Client: What surface does this nanobody cover on its target, the DUF718 domain protein from Penicillium digitatum?

Target: MAQPQPRRFAQIVHLKPSAVAAYKECHAKVWPEILQKIKECNIVDYSIYFDNDRTLFATFKYVGTDIEADMESMRSSSKMREWWNMTDGMQVG

Starting binder: QVQLVESGGALVQPGGSLRLSCAASGFTSPIKLIRWYRQAPGKEREWVAGMLVKSGYTSYEDSVKGRFTISRDDARNTVYLQMNSLKPEDTAVYYCNVFSDRDYWGQGTQVTVSS

The predicted pose of the binder on its target:
């Protein structure tokens, strides 16, 4: 069995100009169910930096033992899919 | 008291259209998010469409994109779901959800798509 090791991940995301206001609106108060699901899937220390233009820099730490199972658990969540359908529509390509 | 009253559910043939309404009243906190959910027999309730009230940004579950449209009439404080090109798999009880200080739910309205 592979030993669990915490891993830190980073992402760069570019927002559509027309979606910047919507992004700020939904991230002013991220839905509690989203925060809870992220925690249940062993993701901690989640930070997003917005450059006040269109670029997001996100970082988080994964502390689980089976990242594929945790990702599948996230994908099975109706609330997480709702969140991603919304936020994916805000991103450039 | 907060009240959400859905209407417009009906029996329709495949390919048909329906417009669901959700009349909202009694809110003392600003409405922030408007959503439609549905629940088919034996299945979990699933999200269908949403609107961020401040920006007007709308989003849709993949299986309904291009067929369903969420909208709002601010003057009447009413939320709509326009459903076109209906399929048998759209058969469900449809629920209006409004978030302000918490989630509020309507009673549901039955949509049946069948020949």
């Amino acid at each position: 069995m592979a030993q669990p090791q915490p891993r830190r991940f980073a992402q760069i995301v570019h927002l559509k100009p027309s979606a910047v206001a919507a992004y700020k609106e939904c991230h002013a108060k991220v839905w509690p169910e989203i925060l809870q699901k992220i925690k249940e899937c062993n993701i901690v220390d989640y930070s997003i930096y917005f450059d006040n233009d269109r670029t997001l820099f996100a970082t988080f730490k994964y502390v689980g033992t089976d990242i594929e199972a945790d990702m599948e658990s996230m994908r099975s969540s109706s609330k997480m899919r709702e969140w991603w359908n919304m936020t994916d529509g805000m991103q450039v390509g | 008291q907060v009240q959400l009253v859905e209407s417009g559910g009906a029996l329709v043939q495949p390919g048909g259209s329906l417009r669901l309404s959700c009349a909202a009243s009694g809110f003392t906190s600003p409405i922030k998010l408007i959503r439609w959910y549905r629940q088919a027999p034996g299945k979990e309730r699933e999200w269908v469409a949403g609107m961020l009230v401040k920006s007007g940004y709308t989003s849709y579950e993949d299986s309904v994109k291009g067929r369903f449209t969420i909208s709002r009439d601010d003057a009447r404080n009413t939320v709509y779901l326009q459903m076109n090109s209906l399929k048998p798999e759209d058969t469900a009880v449809y629920y209006c959800n409004v978030f302000s200080d918490r989630d509020y739910w309507g009673q549901g309205t039955q949509v049946t798509v069948s020949s």

Consultant: A largely helical patch. The target's A22, C26, M86 and M90 offer nonpolar surface, with W31 in a loop and charged E25, K79 and E82 alongside. Numbering is sequential along each chain, without an antibody scheme. Every structure and binding change here comes from computation rather than measurement. Each trial modifies the incumbent, the best design so far, and is compared with it.

Client: The binder's L52, in CDR2, rests against the target's A22, E25, C26 and M86. Does L52→I improve or worsen predicted binding?

Consultant: It worsens it greatly, leaving no reliable pose. Isoleucine is as hydrophobic as leucine but branches nearer the backbone, which may suit this spot poorly.

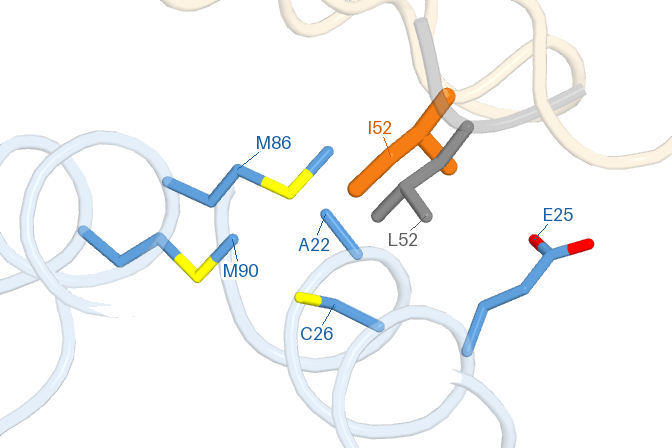
L52→I beside the target's A22, E25, C26, M86 and M90, with the old side chain gray, the new one orange and target residues blue. Throughout, dashed lines are the polar contacts of just the one model drawn; the text goes by what most predictions agree on, which may be fewer bonds.

Client: With L52→V at that same contact, is predicted binding stronger or weaker?

Consultant: Much weaker, again without a dependable pose. Valine shares isoleucine's early branch and is shorter, so both shape and reach may be at fault.

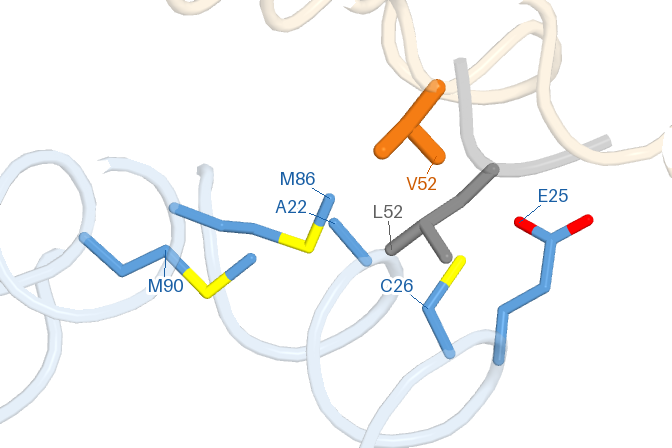
L52→V near the target's A22, E25, C26, M86 and M90.

Client: The binder's S59, also in CDR2, touches the target's M86. Which is expected to bind more tightly, S59→A or the incumbent?

Consultant: The variant, which becomes the incumbent. Alanine still touches M86, and shedding a hydroxyl plausibly suits that nonpolar neighbour. The binder's R35 gains a salt bridge to the target's E33, its K32 meets K29, and its W47 forms a backbone hydrogen bond with S78. The binder's L33 loses the target's W31, and its Y37 loses K79.

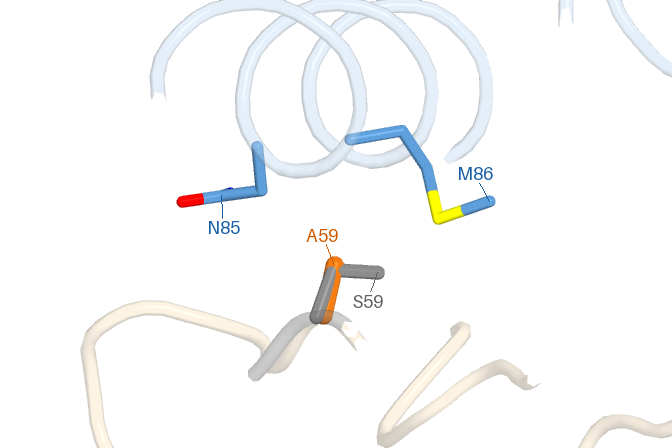
S59→A beside the target's N85 and M86.

Client: The binder's F99, in CDR3, lies against the target's K29. Would F99→W bind any differently in the model?

Consultant: Yes, far more weakly, with no convincing pose. An aromatic ring can lie along lysine's carbon chain, but the larger indole may not fit here.

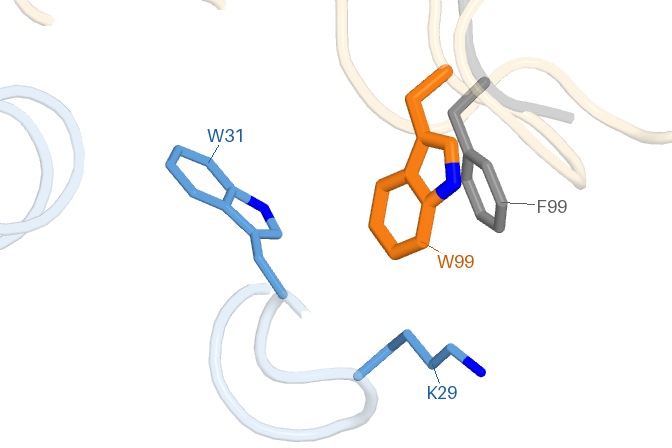
F99→W with the target's K29 and W31.

Client: The binder's K32, in CDR1, touches the target's like-charged K29, L52 holds its nonpolar patch, and A59 touches M86. How is predicted binding affected by K32→Y/L52→F/A59→S?

Consultant: Very negatively, and the pose becomes uncertain. Reverting position 59 probably gives up the earlier gain, but the three replacements cannot be separated.

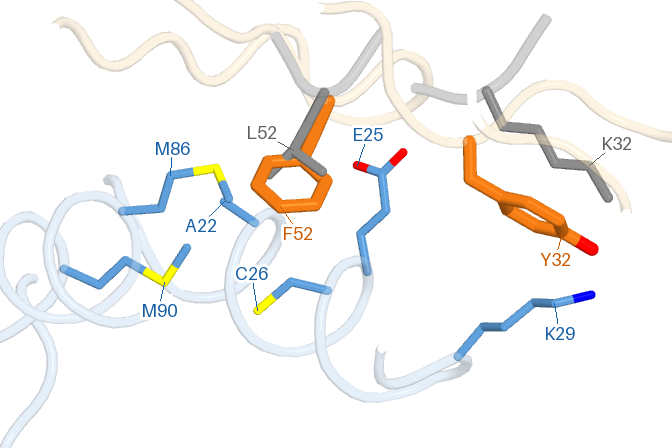
L52→F and K32→Y with the target's A22, E25, C26, K29, M86 and M90.

Client: The binder's S55, in CDR2, touches the target's A22 and hydrogen-bonds to E25 through both side chain and backbone. Does S55→P gain or lose predicted affinity?

Consultant: It loses a great deal, and no placement is trustworthy. Proline has neither a hydroxyl nor a backbone NH, and it constrains the loop, so the hold on E25 probably fails.

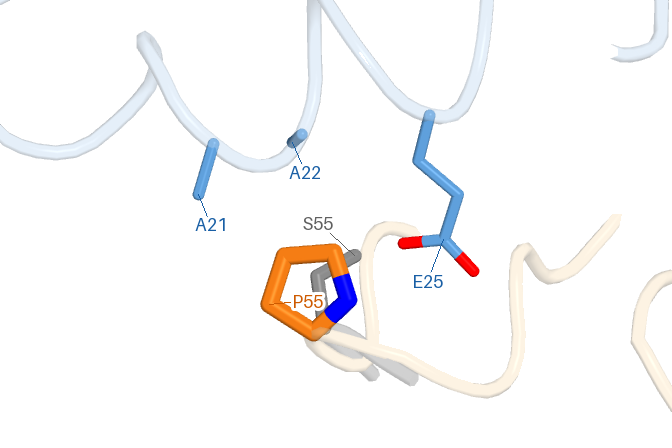
S55→P laid onto the earlier design's pose, with the target's A21, A22 and E25.

Client: The binder's R35, at the end of CDR1, forms salt bridges with the target's E33 and E82. Does R35→Q improve or worsen modelled binding?

Consultant: It worsens it sharply, with no reliable pose. Glutamine can hydrogen-bond, but it is shorter and neutral, and these glutamates likely need a positive partner.

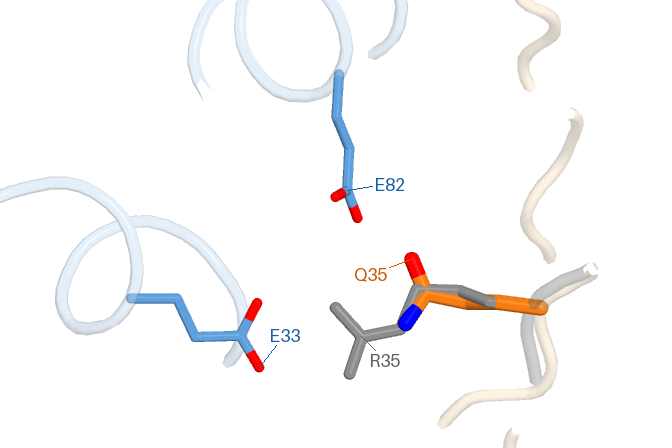
R35→Q laid onto the earlier design's pose, with the target's E33 and E82.

Client: The binder's Y57, in CDR2, covers the target's A22, M86 and M90 and hydrogen-bonds to the M86 backbone. Is predicted binding stronger or weaker with Y57→W?

Consultant: Stronger, so it joins S59→A in the incumbent. Tryptophan keeps that hydrogen bond and lies across A19, A22, G89 and M90. Alanine and glycine leave a shallow surface that a broad, flat ring probably covers well.

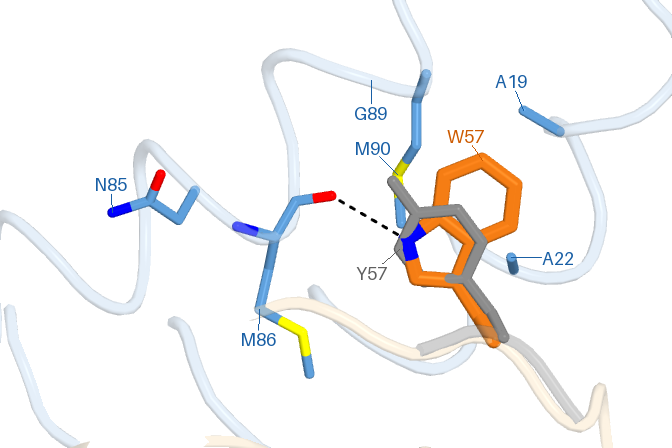
Y57→W with the target's A19, A22, N85, M86, G89 and M90.

Client: Given those contacts, which should bind more tightly in the model, W57→E or the incumbent?

Consultant: The incumbent, by far, and the variant has no settled pose. Glutamate removes the ring and brings a charge to mostly nonpolar surface, probably a double cost.

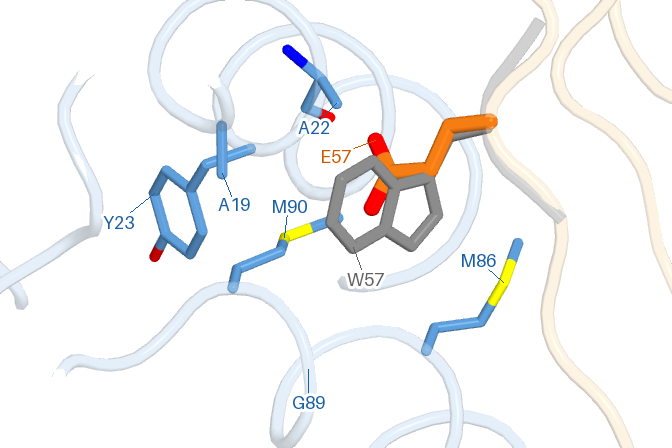
W57→E laid onto the earlier design's pose, with the target's A19, A22, Y23, M86, G89 and M90.

Client: The binder's L52 now touches the target's E25, C26 and M86. Would L52→F alone change predicted binding?

Consultant: Yes, it is much weaker. Phenylalanine touches the same residues, but the binder's neighbouring V53 loses its backbone hydrogen bond to E25. The ring may push the loop out of place. Together with isoleucine and valine, this suggests that shape matters beyond hydrophobicity.

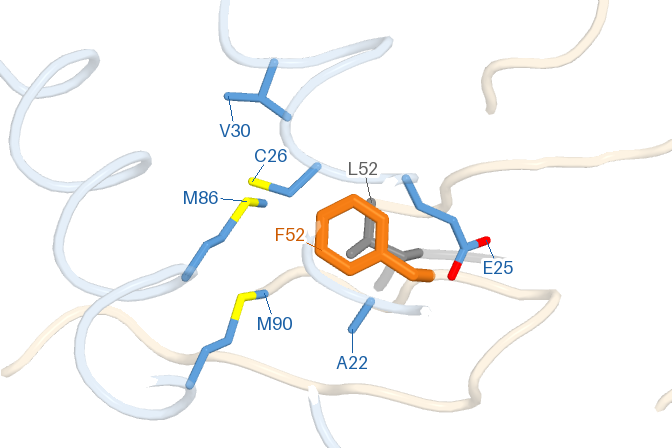
L52→F with the target's A22, E25, C26, V30, M86 and M90.

Client: The binder's F99 still rests on the target's K29. How is predicted binding affected by F99→W now that W57 is present?

Consultant: Very negatively again. There is a pose this time, but the tryptophan makes no consistent target contact, which fits a poorly accommodated ring. The binder's R35 and E61 lose salt bridges to the target's E33 and R81, and its W47 loses S78, although its L33 gains W31 and its Y37 gains E82.

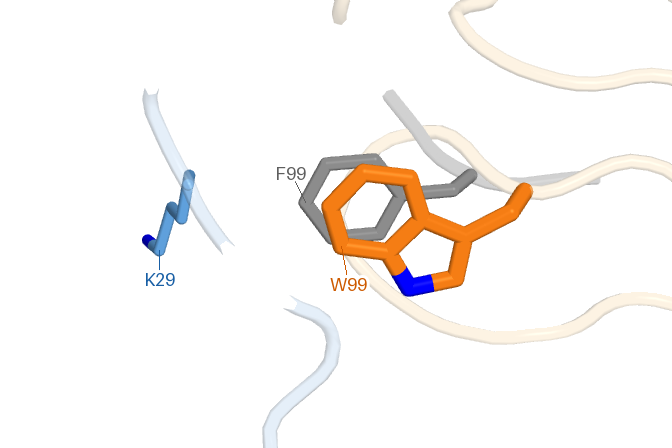
F99→W near the target's K29.

Client: The binder's L33, in CDR1, touches the target's K29, L52 sits on E25, C26 and M86, and the backbone of K54 hydrogen-bonds to E25. Does L33→Y/L52→K/K54→R gain or lose predicted affinity?

Consultant: It loses heavily, with no credible pose. A charge in leucine's largely nonpolar site is a reasonable suspect, though none of these replacements is isolated.

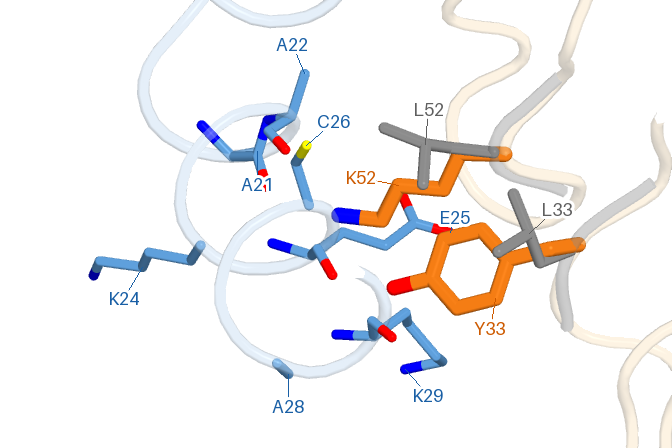
L52→K and L33→Y laid onto the earlier design's pose, with the target's A21, A22, K24, E25, C26, A28 and K29.

Client: The binder's K32 now only grazes the target's E25. Does K32→H improve or worsen predicted binding?

Consultant: It worsens it. Histidine brushes E25 and K29, and contacts elsewhere shift as they did with the latest F99→W, including the lost salt bridges to the target's E33 and R81. Histidine's own faint contacts do not explain the drop.

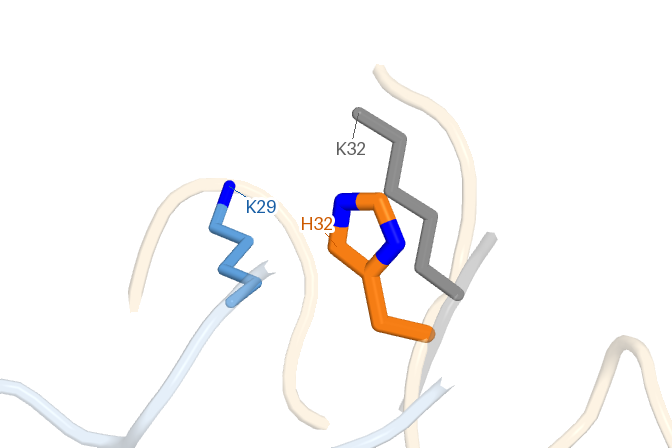
K32→H near the target's K29.

Client: The binder's L33 touches the target's K29, L52 meets E25, C26 and M86, and W57 spans A19, A22, G89 and M90. Is L33→V/L52→F/W57→Y predicted to be stronger or weaker?

Consultant: Far weaker, and its placement is unresolved. L52→F is costly alone and W57→Y undoes a gain, so the result says little about valine at 33.

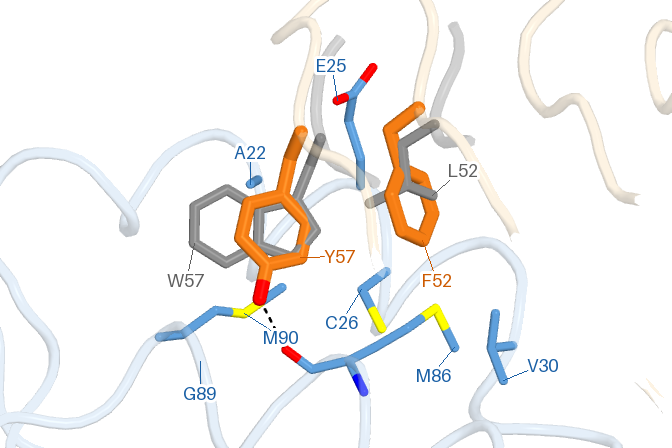
W57→Y and L52→F with the target's A22, E25, C26, V30, M86, G89 and M90.

Client: The binder's L52 and W57 have those same contacts, and S55 touches the target's A22 and bonds to E25. Which is expected to bind more tightly, L52→Q/S55→A/W57→Y or the incumbent?

Consultant: The incumbent. The variant docks differently: Q52 packs against and hydrogen-bonds with the target's T65 and D66, Y57 lies on A2 and P4, and A55 just reaches M1. Changing these CDR2 anchors together seems to release the original site, so the new contacts say little about what it prefers.

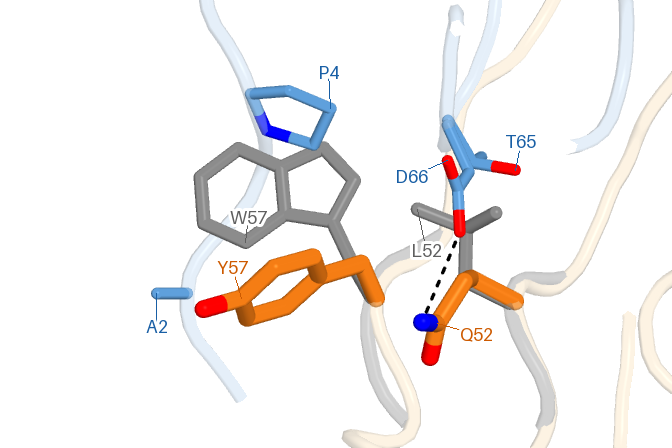
W57→Y and L52→Q with the target's A2, P4, T65 and D66, the old binder laid onto the new pose.

Client: With the binder's S55 tucked against the target's A22 and E25, would S55→R make any difference to predicted binding?

Consultant: Yes, it is much weaker, with no dependable pose. Arginine could pair with glutamate in principle, but this site probably needs a small hydrogen-bond donor close to the backbone.

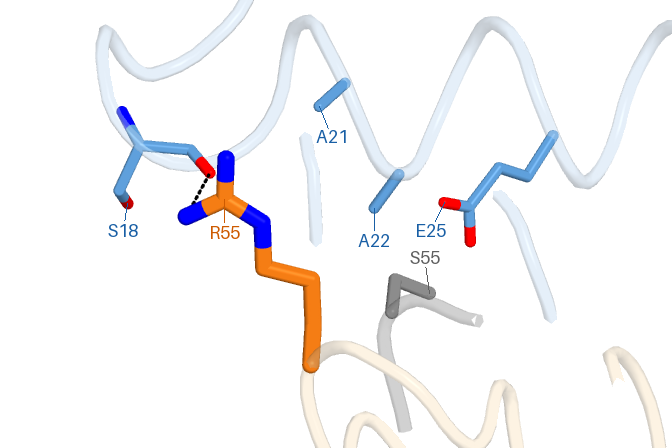
S55→R with the target's S18, A21, A22 and E25.

Client: The binder's R35 still bridges the target's E33 and E82. How is modelled binding affected by R35→Y?

Consultant: Very negatively, and the pose is again uncertain. Tyrosine and glutamine differ widely in shape but both lack charge, which points to the positive charge as important.

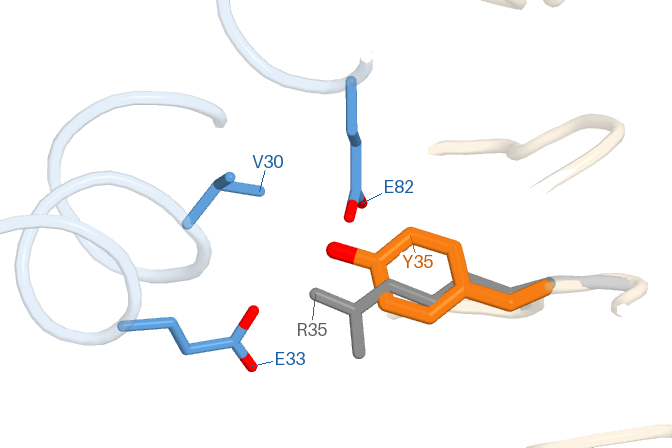
R35→Y laid onto the earlier design's pose, with the target's V30, E33 and E82.

Client: The binder's S29, in CDR1, has no consistent target contact, K32 grazes the target's E25, and A59 touches M86. Does S29→F/K32→H/A59→Y gain or lose predicted affinity?

Consultant: It gains, and all three replacements are kept. Y59 packs against the target's W31, E82 and M86 and hydrogen-bonds to E82. H32 rests on K29, while F29 makes no lasting contact. The binder's L33 regains W31 and its Y37 bonds to K79 and E82, while its R35 loses E33, its W47 loses S78 and its W57 loses the M86 backbone bond.

Tyrosine is the likeliest contributor, since K32→H alone is unfavorable, but no variant isolates it. Alanine and tyrosine may both beat serine by offering M86 more nonpolar surface. Losing the E33 bridge evidently need not spoil a design.

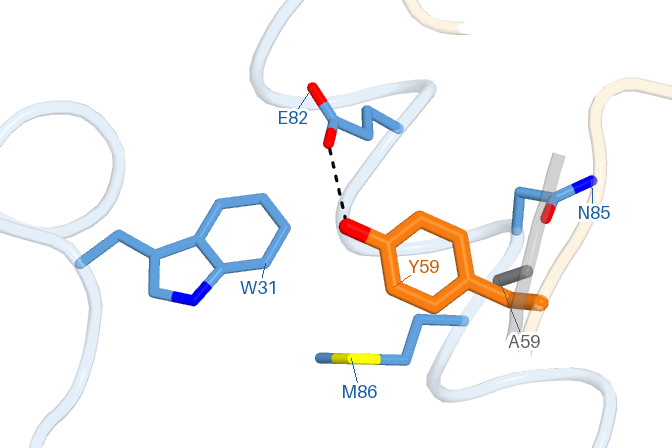
A59→Y with the target's W31, E82, N85 and M86.

Client: Which design comes out best overall?

Consultant: That one, carrying S29→F/K32→H/Y57→W/S59→Y relative to the start. It is predicted to bind far better than the starting nanobody, with a confidently modelled interface.

Final binder: QVQLVESGGALVQPGGSLRLSCAASGFTFPIHLIRWYRQAPGKEREWVAGMLVKSGWTYYEDSVKGRFTISRDDARNTVYLQMNSLKPEDTAVYYCNVFSDRDYWGQGTQVTVSS

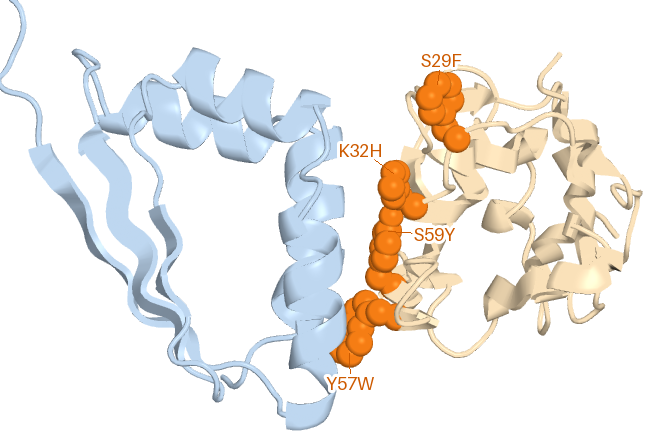
The whole final complex, with the target pale blue, the binder pale orange and side chains that differ from the start as orange spheres.

Client: What does this target want from a binder?

Consultant: The predictions favor a closely fitted CDR2. That means leucine at 52 against the target's C26 and M86, serine at 55 with nearby backbone groups holding E25, and tryptophan at 57 across A19, A22, G89 and M90. At 59 they favor nonpolar contact with M86, and tyrosine, seen only in combination, also reaches W31 and E82.

Outside that loop, they favor arginine at 35 paired with the target's E82, and phenylalanine at 99 against K29, W31 and P32. The binder's framework Y37 and W47 also meet E82 but are never varied, and any benefit from its F29 or H32 is unestablished.

The predictions argue against early branching or an aromatic ring at 52, proline or arginine at 55, an acid at 57, a neutral residue at 35 and tryptophan at 99. Extra bulk appears to pay only where the target offers open surface to cover.